# A nanobody at the strands and loops of a DUF6160 protein

A phenylalanine stands among alanines in a loop of the target, a DUF6160 domain-containing protein from Marinobacteraceae. This loop, a second one bearing a proline, and a set of largely polar strands make up the site that a nanobody addresses here. All structures and effects on binding are computed, and none has been tested by experiment.

Target sequence, possibly one domain of the protein: MKGLKKIALATAVAAMPFAAHADLKALDDTAMGNVTGQAGVTIELETQVSIGTFTYTDEGSFNVNDIVLGGSGVAGGPGTNLLDDLYIDIDVEADGDAVIHVGSISGAPIDWGMTAGSMELVAADGSESTTLVSNLSGWGNLGQLDIRVDTATDELQLDVLFNVVDMDFDVEFLGVGIRDMAIYGAGYIAAPSAATAFAYADVHVYKGDGLGASTMTDVLRIDIADISMDVSIGAIEIGGTSIGSIAMQNLTISDTTLAVYGHD

Starting nanobody: QVQLQESGGGLVQPGGSLRLSCTASESIPNLLAEGWYRQISGKERELVARIRVRIGYADYSDSVKGRFTITRDNTKNTVYLQMNSLKRGDTAVYYCNAQYFTLSGDQDIWGQGTQVTVSS

The predicted pose of the binder on its target:
Amino acid sequence: MKGLKKIALATAVAAMPFAAHADLKALDDTAMGNVTGQAGVTIELETQVSIGTFTYTDEGSFNVNDIVLGGSGVAGGPGTNLLDDLYIDIDVEADGDAVIHVGSISGAPIDWGMTAGSMELVAADGSESTTLVSNLSGWGNLGQLDIRVDTATDELQLDVLFNVVDMDFDVEFLGVGIRDMAIYGAGYIAAPSAATAFAYADVHVYKGDGLGASTMTDVLRIDIADISMDVSIGAIEIGGTSIGSIAMQNLTISDTTLAVYGHD
Amino acid sequence: QVQLQESGGGLVQPGGSLRLSCTASESIPNLLAEGWYRQISGKERELVARIRVRIGYADYSDSVKGRFTITRDNTKNTVYLQMNSLKRGDTAVYYCNAQYFTLSGDQDIWGQGTQVTVSS
């Protein structure tokens, strides 16, 4: 199994520890056997996840503290604290492609919420730290998430319909507050409607060469085939006082390629 | 209002083939899937084939798997159902469906239906 196909299957398997911390309907051994390549599998999921500290370490560290992910109620939205009403279909097609679909059991939007207490940089010896972000809280909706691992091209394809209804956070080290950030579909600000209420993103991930004159090989490539959205920020606060708002209408990102690799 | 127009139904002998077409009158925002359902006389409407339009994943009922193929032409807002090796049991009214997503959740648009009759 190619590396991207293994990553997609490992993503489904890696979700099993979170199921042990949530009220997940049990899968029998036959269903798990079928995930490995014989028939499709459906996972229905209800969960709330808490992470005390997430740490990325290079020489120093980047920490995200007090993470909660669940339904929109986690961040004061209209739903419960439980991320629920979703199913995950996992299929392997005749050509060996893996297809993963996340959808709504009821057909209603899947509301989500998240909070984080802080995001900080810490020196290698622990003597210095800077808080970048604090008091992150936001909620929104997922319309769908589709993932394909294409075995002919060795490519991960991601397609998502989503929105962000309300997100607030502080850029702590600058004393700046971001209030009522929202992300909707293109055209929503000009003409709000149920149909324009969703943004979408279409992203492809694969291995390739560096860009242009770069001599790098076998790096992570990310193609942004299509992103379409409206973005707004209700208030930017400095010293507790609003200095204004931002609107970005018809934000479109296409034909965009990133090459991502480590450096020494 | 977006409308779905089916065509391609008709009378065919057992073992024959038909190709159904369904064209949307305009682009459907947040389109998730398009598909074909059928209503056999005296029975409830049932799924025949469905395609998730963004990633091209097709799903088929067991009774048609291997005989029917669903495809989509994104430039024409048209979905096709190629029906091969037709059987008398495939006789039904075939309905086109489009599924799209809004804040009100999943929404469906239905065609008026096209008759397929398989008889000798």

Numbering runs sequentially along each chain, without an antibody scheme. The nanobody's CDR2 lies against the strands, CDR3 reaches both loops, and CDR1 touches strand and loop alike. Each variant is made from and compared with the incumbent, the best design so far, which is initially the starting nanobody.

## L103P

Predicted affinity declines with L103P. In CDR3, Leu103 forms a backbone hydrogen bond with the target's Ala194 and rests against Ala194, Ala197 and Phe198. The proline variant cannot be placed reliably on the target. Proline has no amide hydrogen to donate and less reach than leucine, so both kinds of contact may suffer.

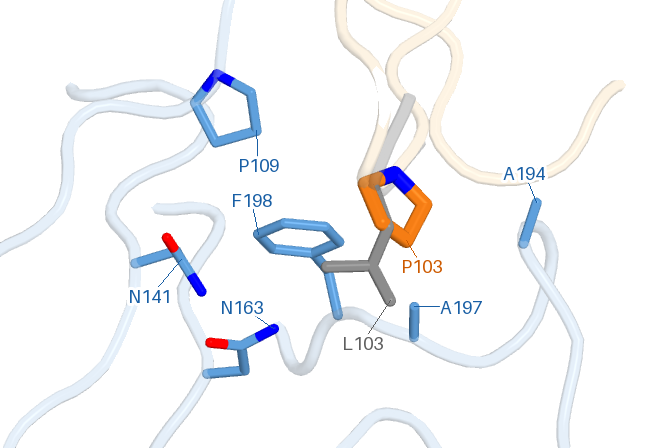
L103P near the target's Ala194, Ala197 and Phe198, with the old side chain gray, the new one orange and target residues blue. These views use one predicted model apiece and draw its polar contacts as dashes; some don't hold up in repeat predictions, and the text doesn't count them.

## G105V

In the G105V variant, the modeled interaction is greatly weakened. Gly105 of CDR3 only grazes the target's Gly107, Ala108 and Pro109, and with valine no dependable binding arrangement emerges. Glycine fits tight spaces and adopts backbone angles unfavorable to other residues, and either property could matter here.

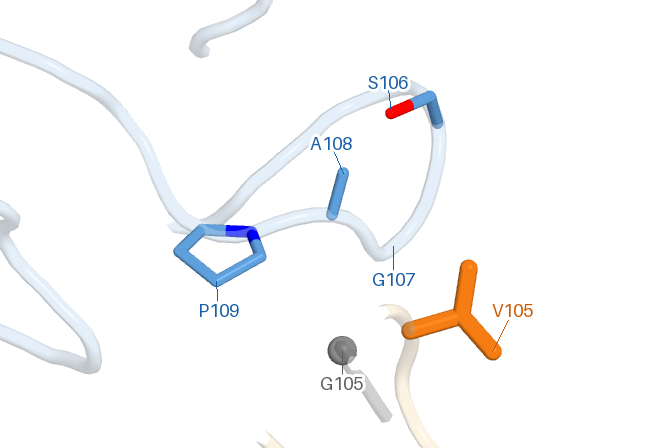
G105V beside the target's Gly107, Ala108 and Pro109.

## N30W

The predicted effect of N30W on binding is a large reduction. Asn30 of CDR1 hydrogen-bonds to the backbone of the target's Ala195, a task suited to a compact amide. The variant's position on the target is uncertain, but the much larger indole probably cannot reproduce that bond in the same space.

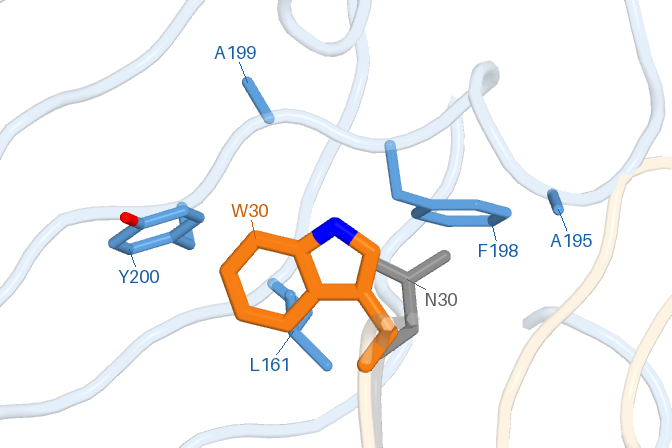
N30W, laid onto the earlier design's pose, near the target's Leu161, Ala195 and Phe198.

## G105L

The G105L substitution sharply reduces predicted affinity. Gly105's light contact with the target's Gly107–Pro109 loop again gives way to an unresolved binding arrangement. Leucine branches farther from the backbone than valine does, so the difficulty seems to extend beyond valine's particular shape.

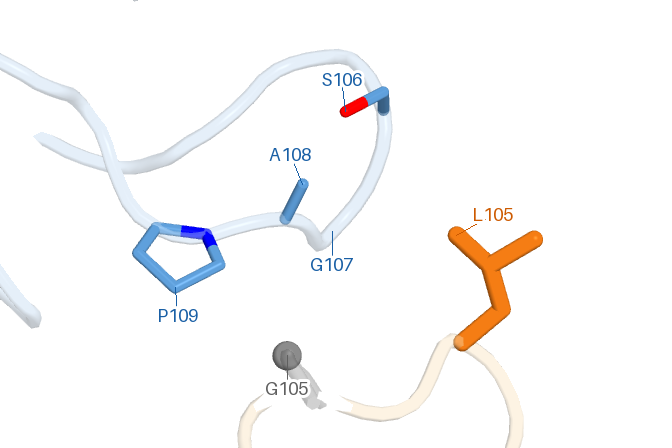
G105L, laid onto the earlier design's pose, beside the target's Gly107, Ala108 and Pro109.

## Y57L

With Y57L, binding is expected to get worse. Tyr57 of CDR2 lies across the target's Asp91, Glu93 and Val99 and hydrogen-bonds to Asp91. The leucine variant has no trustworthy placement. Tyrosine plausibly suits this mixed surface because its ring covers nonpolar atoms while its hydroxyl tolerates nearby acids; leucine offers only hydrocarbon.

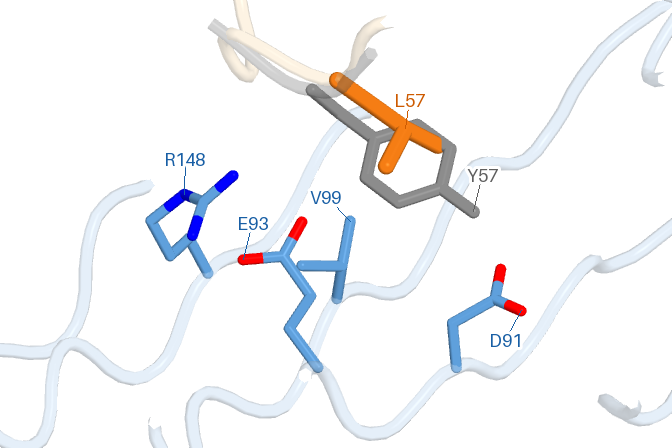
Y57L near the target's Asp91, Glu93 and Val99.

## I55F

Predicted affinity falls with I55F. Ile55 of CDR2 sits against the target's Asp146 and makes a backbone hydrogen bond to Arg148. The model does not settle on a position for the variant, though a broad, rigid ring might disturb this close approach to the strand. The starting nanobody remains the incumbent.

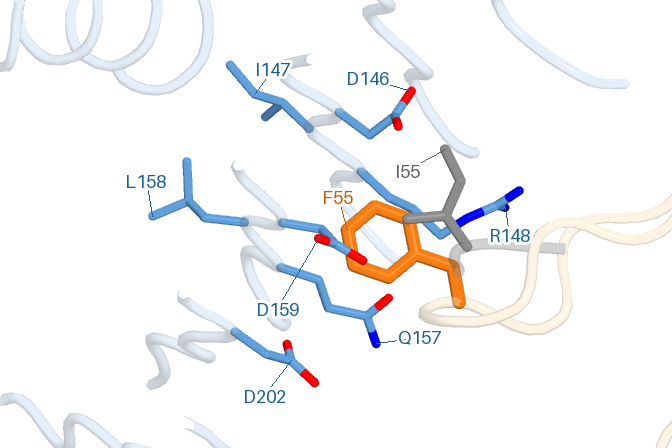
I55F near the target's Asp146, Arg148 and Asp159.

## S104D

In the S104D variant, the modeled interaction is strengthened. Ser104 of CDR3 brushes the target's Pro109, whereas aspartate brushes Ala194. Such marginal contacts do not explain the gain, which could reflect the conformation or solvation of CDR3. This variant becomes the incumbent, and Asp104 is carried forward.

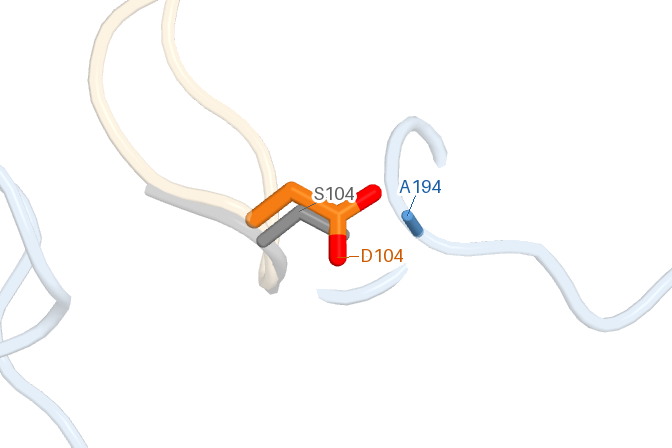
S104D beside the target's Ala194.

## D106P

The computed effect of D106P on binding is a reduction. Asp106 of CDR3 shares a backbone hydrogen bond with the target's Gly107. Proline still lies against Gly107, but the bond is gone. Its ring removes the amide hydrogen and restricts the backbone, a likely cost where two main chains pair.

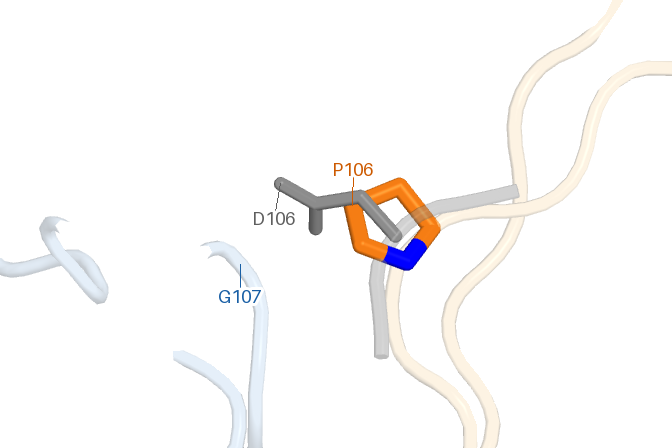
D106P beside the target's Gly107.

## D104L

The D104L substitution lowers predicted affinity. Leucine presses against the target's Ala194, which the incumbent's Asp104 scarcely reaches, yet the closer contact brings no net benefit. Since aspartate outperforms both serine and leucine, its charge or backbone preferences may count for more than packing here.

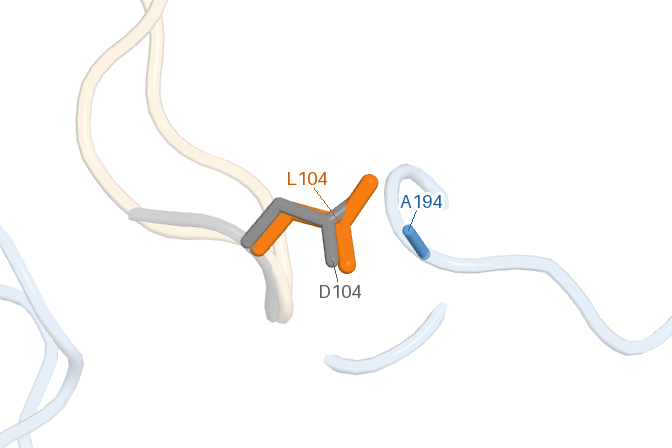
D104L beside the target's Ala194.

## G105T

With G105T, binding is expected to get much worse. Where Gly105 skims the target's Gly107–Pro109 loop, threonine leaves the complex without a reliable arrangement. Threonine resembles valine in shape but is polar, so hydrophobicity alone is an unlikely explanation. All three replacements are consistent with a need for glycine's smallness or flexibility.

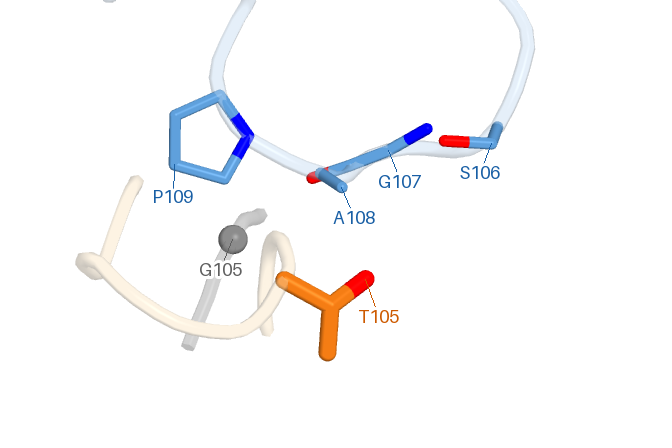
G105T beside the target's Gly107, Ala108 and Pro109.

## L32S

Predicted affinity is about the same with L32S. In the incumbent, Leu32 of CDR1 contacts the target's Gln144 and Leu161. Serine gives up that packing and hydrogen-bonds to Gln144, so a polar interaction appears to offset the lost nonpolar one. The incumbent keeps its leucine.

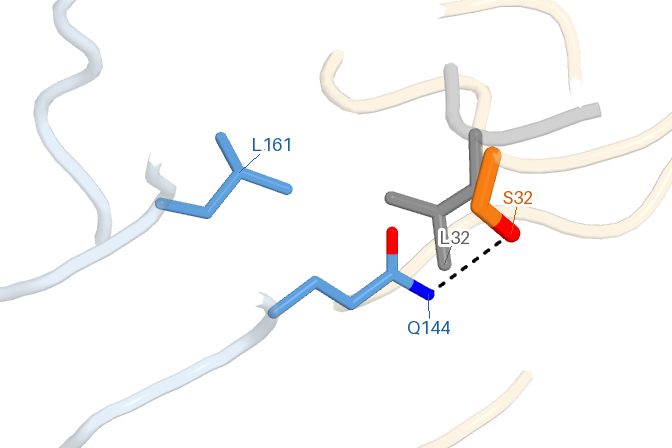
L32S near the target's Gln144 and Leu161.

## G56S

In the G56S variant, the modeled interaction is essentially preserved. Both Gly56 of CDR2 and its serine replacement lie at the fringe of the target's Arg148. This glycine apparently has room for a small side chain, though the hydroxyl finds no partner on the target. The substitution is not retained.

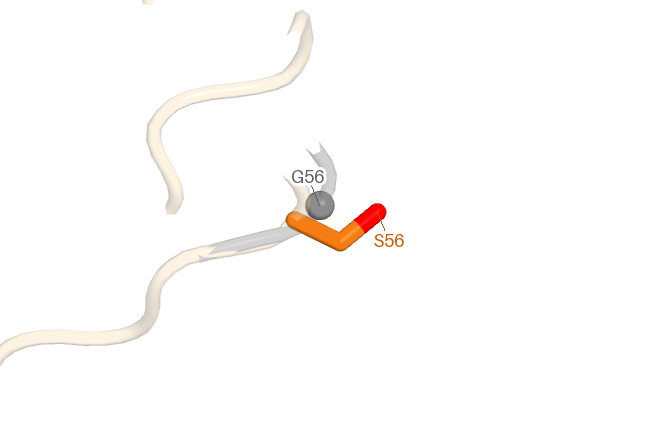
G56S, with no target residue close enough to be drawn.

## D106E

The predicted effect of D106E on binding is an improvement. Glutamate keeps the backbone hydrogen bond that the incumbent's Asp106 makes with the target's Gly107, and also nestles against that residue. The extra methylene may allow a closer fit at the same charge, although aspartate makes similar contact in the starting model. Glu106 joins Asp104 in the new incumbent.

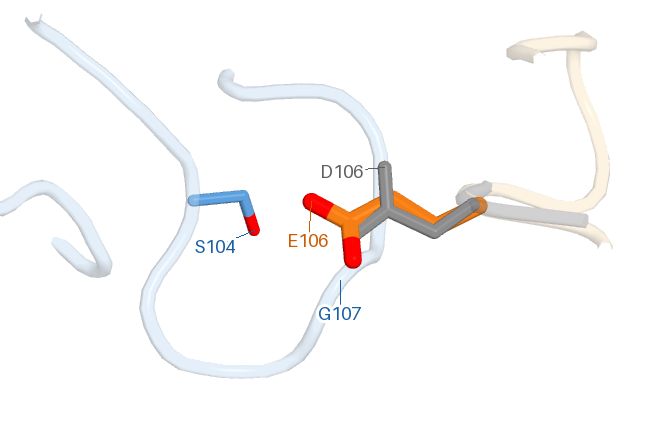
D106E near the target's Ser104 and Gly107.

## L32Y

The L32Y substitution reduces predicted affinity. The incumbent's Leu32 rests on the target's Gln144; tyrosine keeps that contact and extends to the target's His101, gaining packing and a hydrogen bond. However, the nanobody shifts, its Arg52 loses a hydrogen bond to the same histidine, and its Glu106 no longer fits closely against Gly107. Given that serine is tolerated, the ring's bulk probably costs more elsewhere than it gains locally.

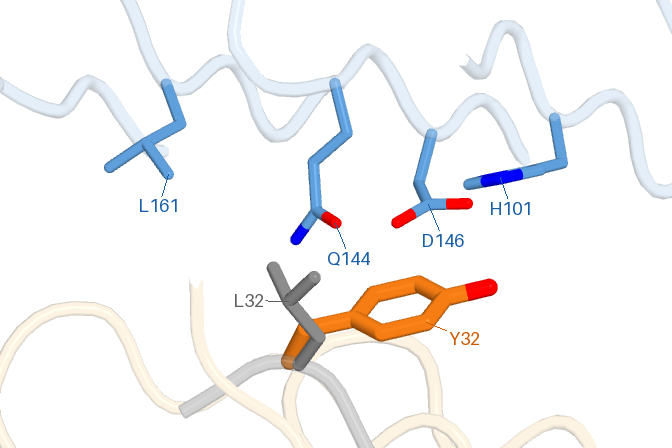
L32Y near the target's His101, Gln144 and Leu161.

## R54P

With R54P, binding is expected to get worse. Arg54 of CDR2 lies against the target's Asp159 and forms a salt bridge with it. Proline maintains contact but has no charge to offer the carboxylate. The lost ion pair is the likeliest cause, although a stiffer CDR2 backbone could contribute.

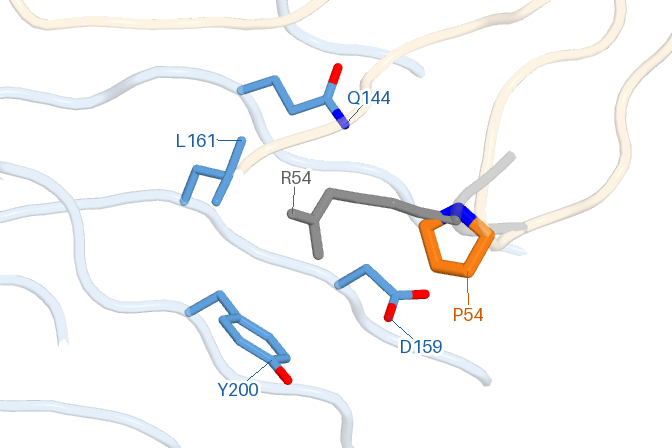
R54P near the target's Asp159, Leu161 and Tyr200.

## F101M

Predicted affinity improves with F101M. In the incumbent, Phe101 of CDR3 contacts the target's Pro109, Gly143, Leu161 and Phe198. Methionine keeps these partners except Leu161, so added contact does not account for the result. A slender, flexible hydrophobe may settle between the two target loops more easily than a rigid ring. Met101 is carried forward in the new incumbent.

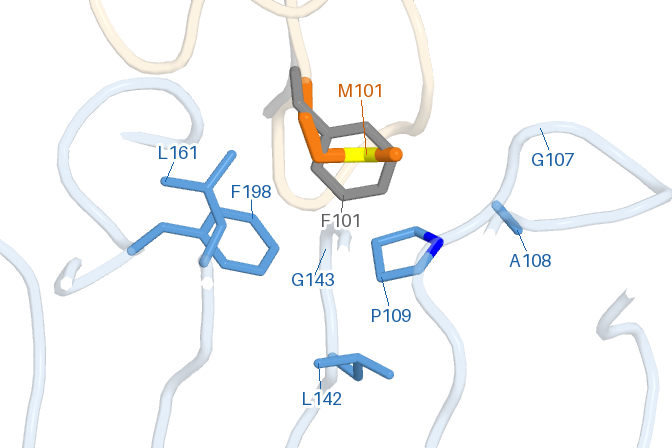
F101M among the target's Pro109, Gly143, Leu161 and Phe198.

## I55F with Met101, Asp104 and Glu106

In this I55F variant, the modeled interaction is weakened. On this background the ring can be placed, and it spreads over the target's Asp146, Ile147, Arg148, Gln157 and Asp159. Ile55's backbone hydrogen bond to Arg148 is lost, however. Broader contact with a mostly polar surface seems a poor exchange for that bond, in keeping with the earlier result for phenylalanine.

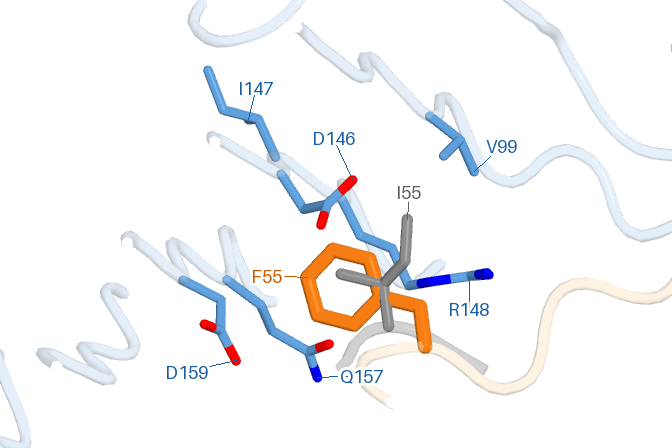
I55F near the target's Asp146, Ile147, Arg148, Gln157 and Asp159.

## The resulting design

The best design overall carries F101M, S104D and D106E, all in CDR3. Its predicted binding is far better than that of the starting nanobody, and its interface is modeled with moderate confidence.

Final nanobody: QVQLQESGGGLVQPGGSLRLSCTASESIPNLLAEGWYRQISGKERELVARIRVRIGYADYSDSVKGRFTITRDNTKNTVYLQMNSLKRGDTAVYYCNAQYMTLDGEQDIWGQGTQVTVSS

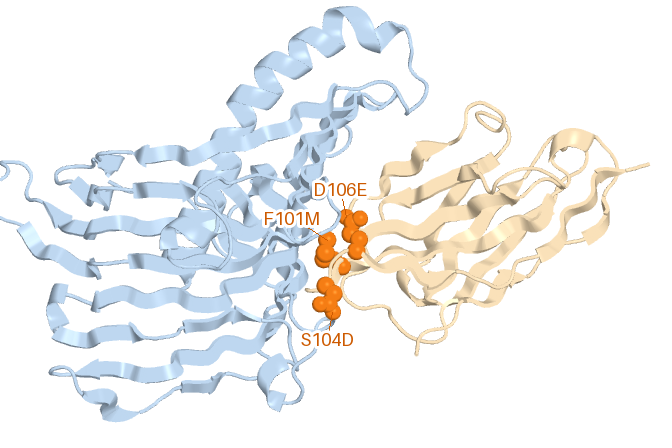
The whole final complex, with the target pale blue, the nanobody pale orange and side chains that differ from the start as orange spheres.

## What the target asks of a binder

At the target's loops, the predictions favor nonpolar contact supported by backbone hydrogen bonds. In the nanobody, that means a flexible methionine at 101 against the target's Pro109, Gly143 and Phe198, and leucine at 103 against Ala194, Ala197 and Phe198. Position 104 does best with aspartate, 105 with glycine, and 106 with a glutamate whose backbone pairs with the target's Gly107. A compact asparagine at 30 bonds to the backbone of the target's Ala195.

Along the strands, the predictions favor arginine at nanobody position 54 opposite the target's Asp159, isoleucine at 55 with its backbone bond to Arg148, and tyrosine at 57 over Asp91, Glu93 and Val99. Arg52 and Thr102 of the nanobody also contact the target, but their preferences are untested. Positions 32 and 56 accept serine without a predicted gain.

The models argue most strongly against replacing the nanobody's Gly105 or putting tryptophan at 30. They also disfavor proline at 54, 103 or 106, leucine at 57 or 104, and aromatic bulk at 32 or 55, where new contacts come at the expense of existing hydrogen bonds.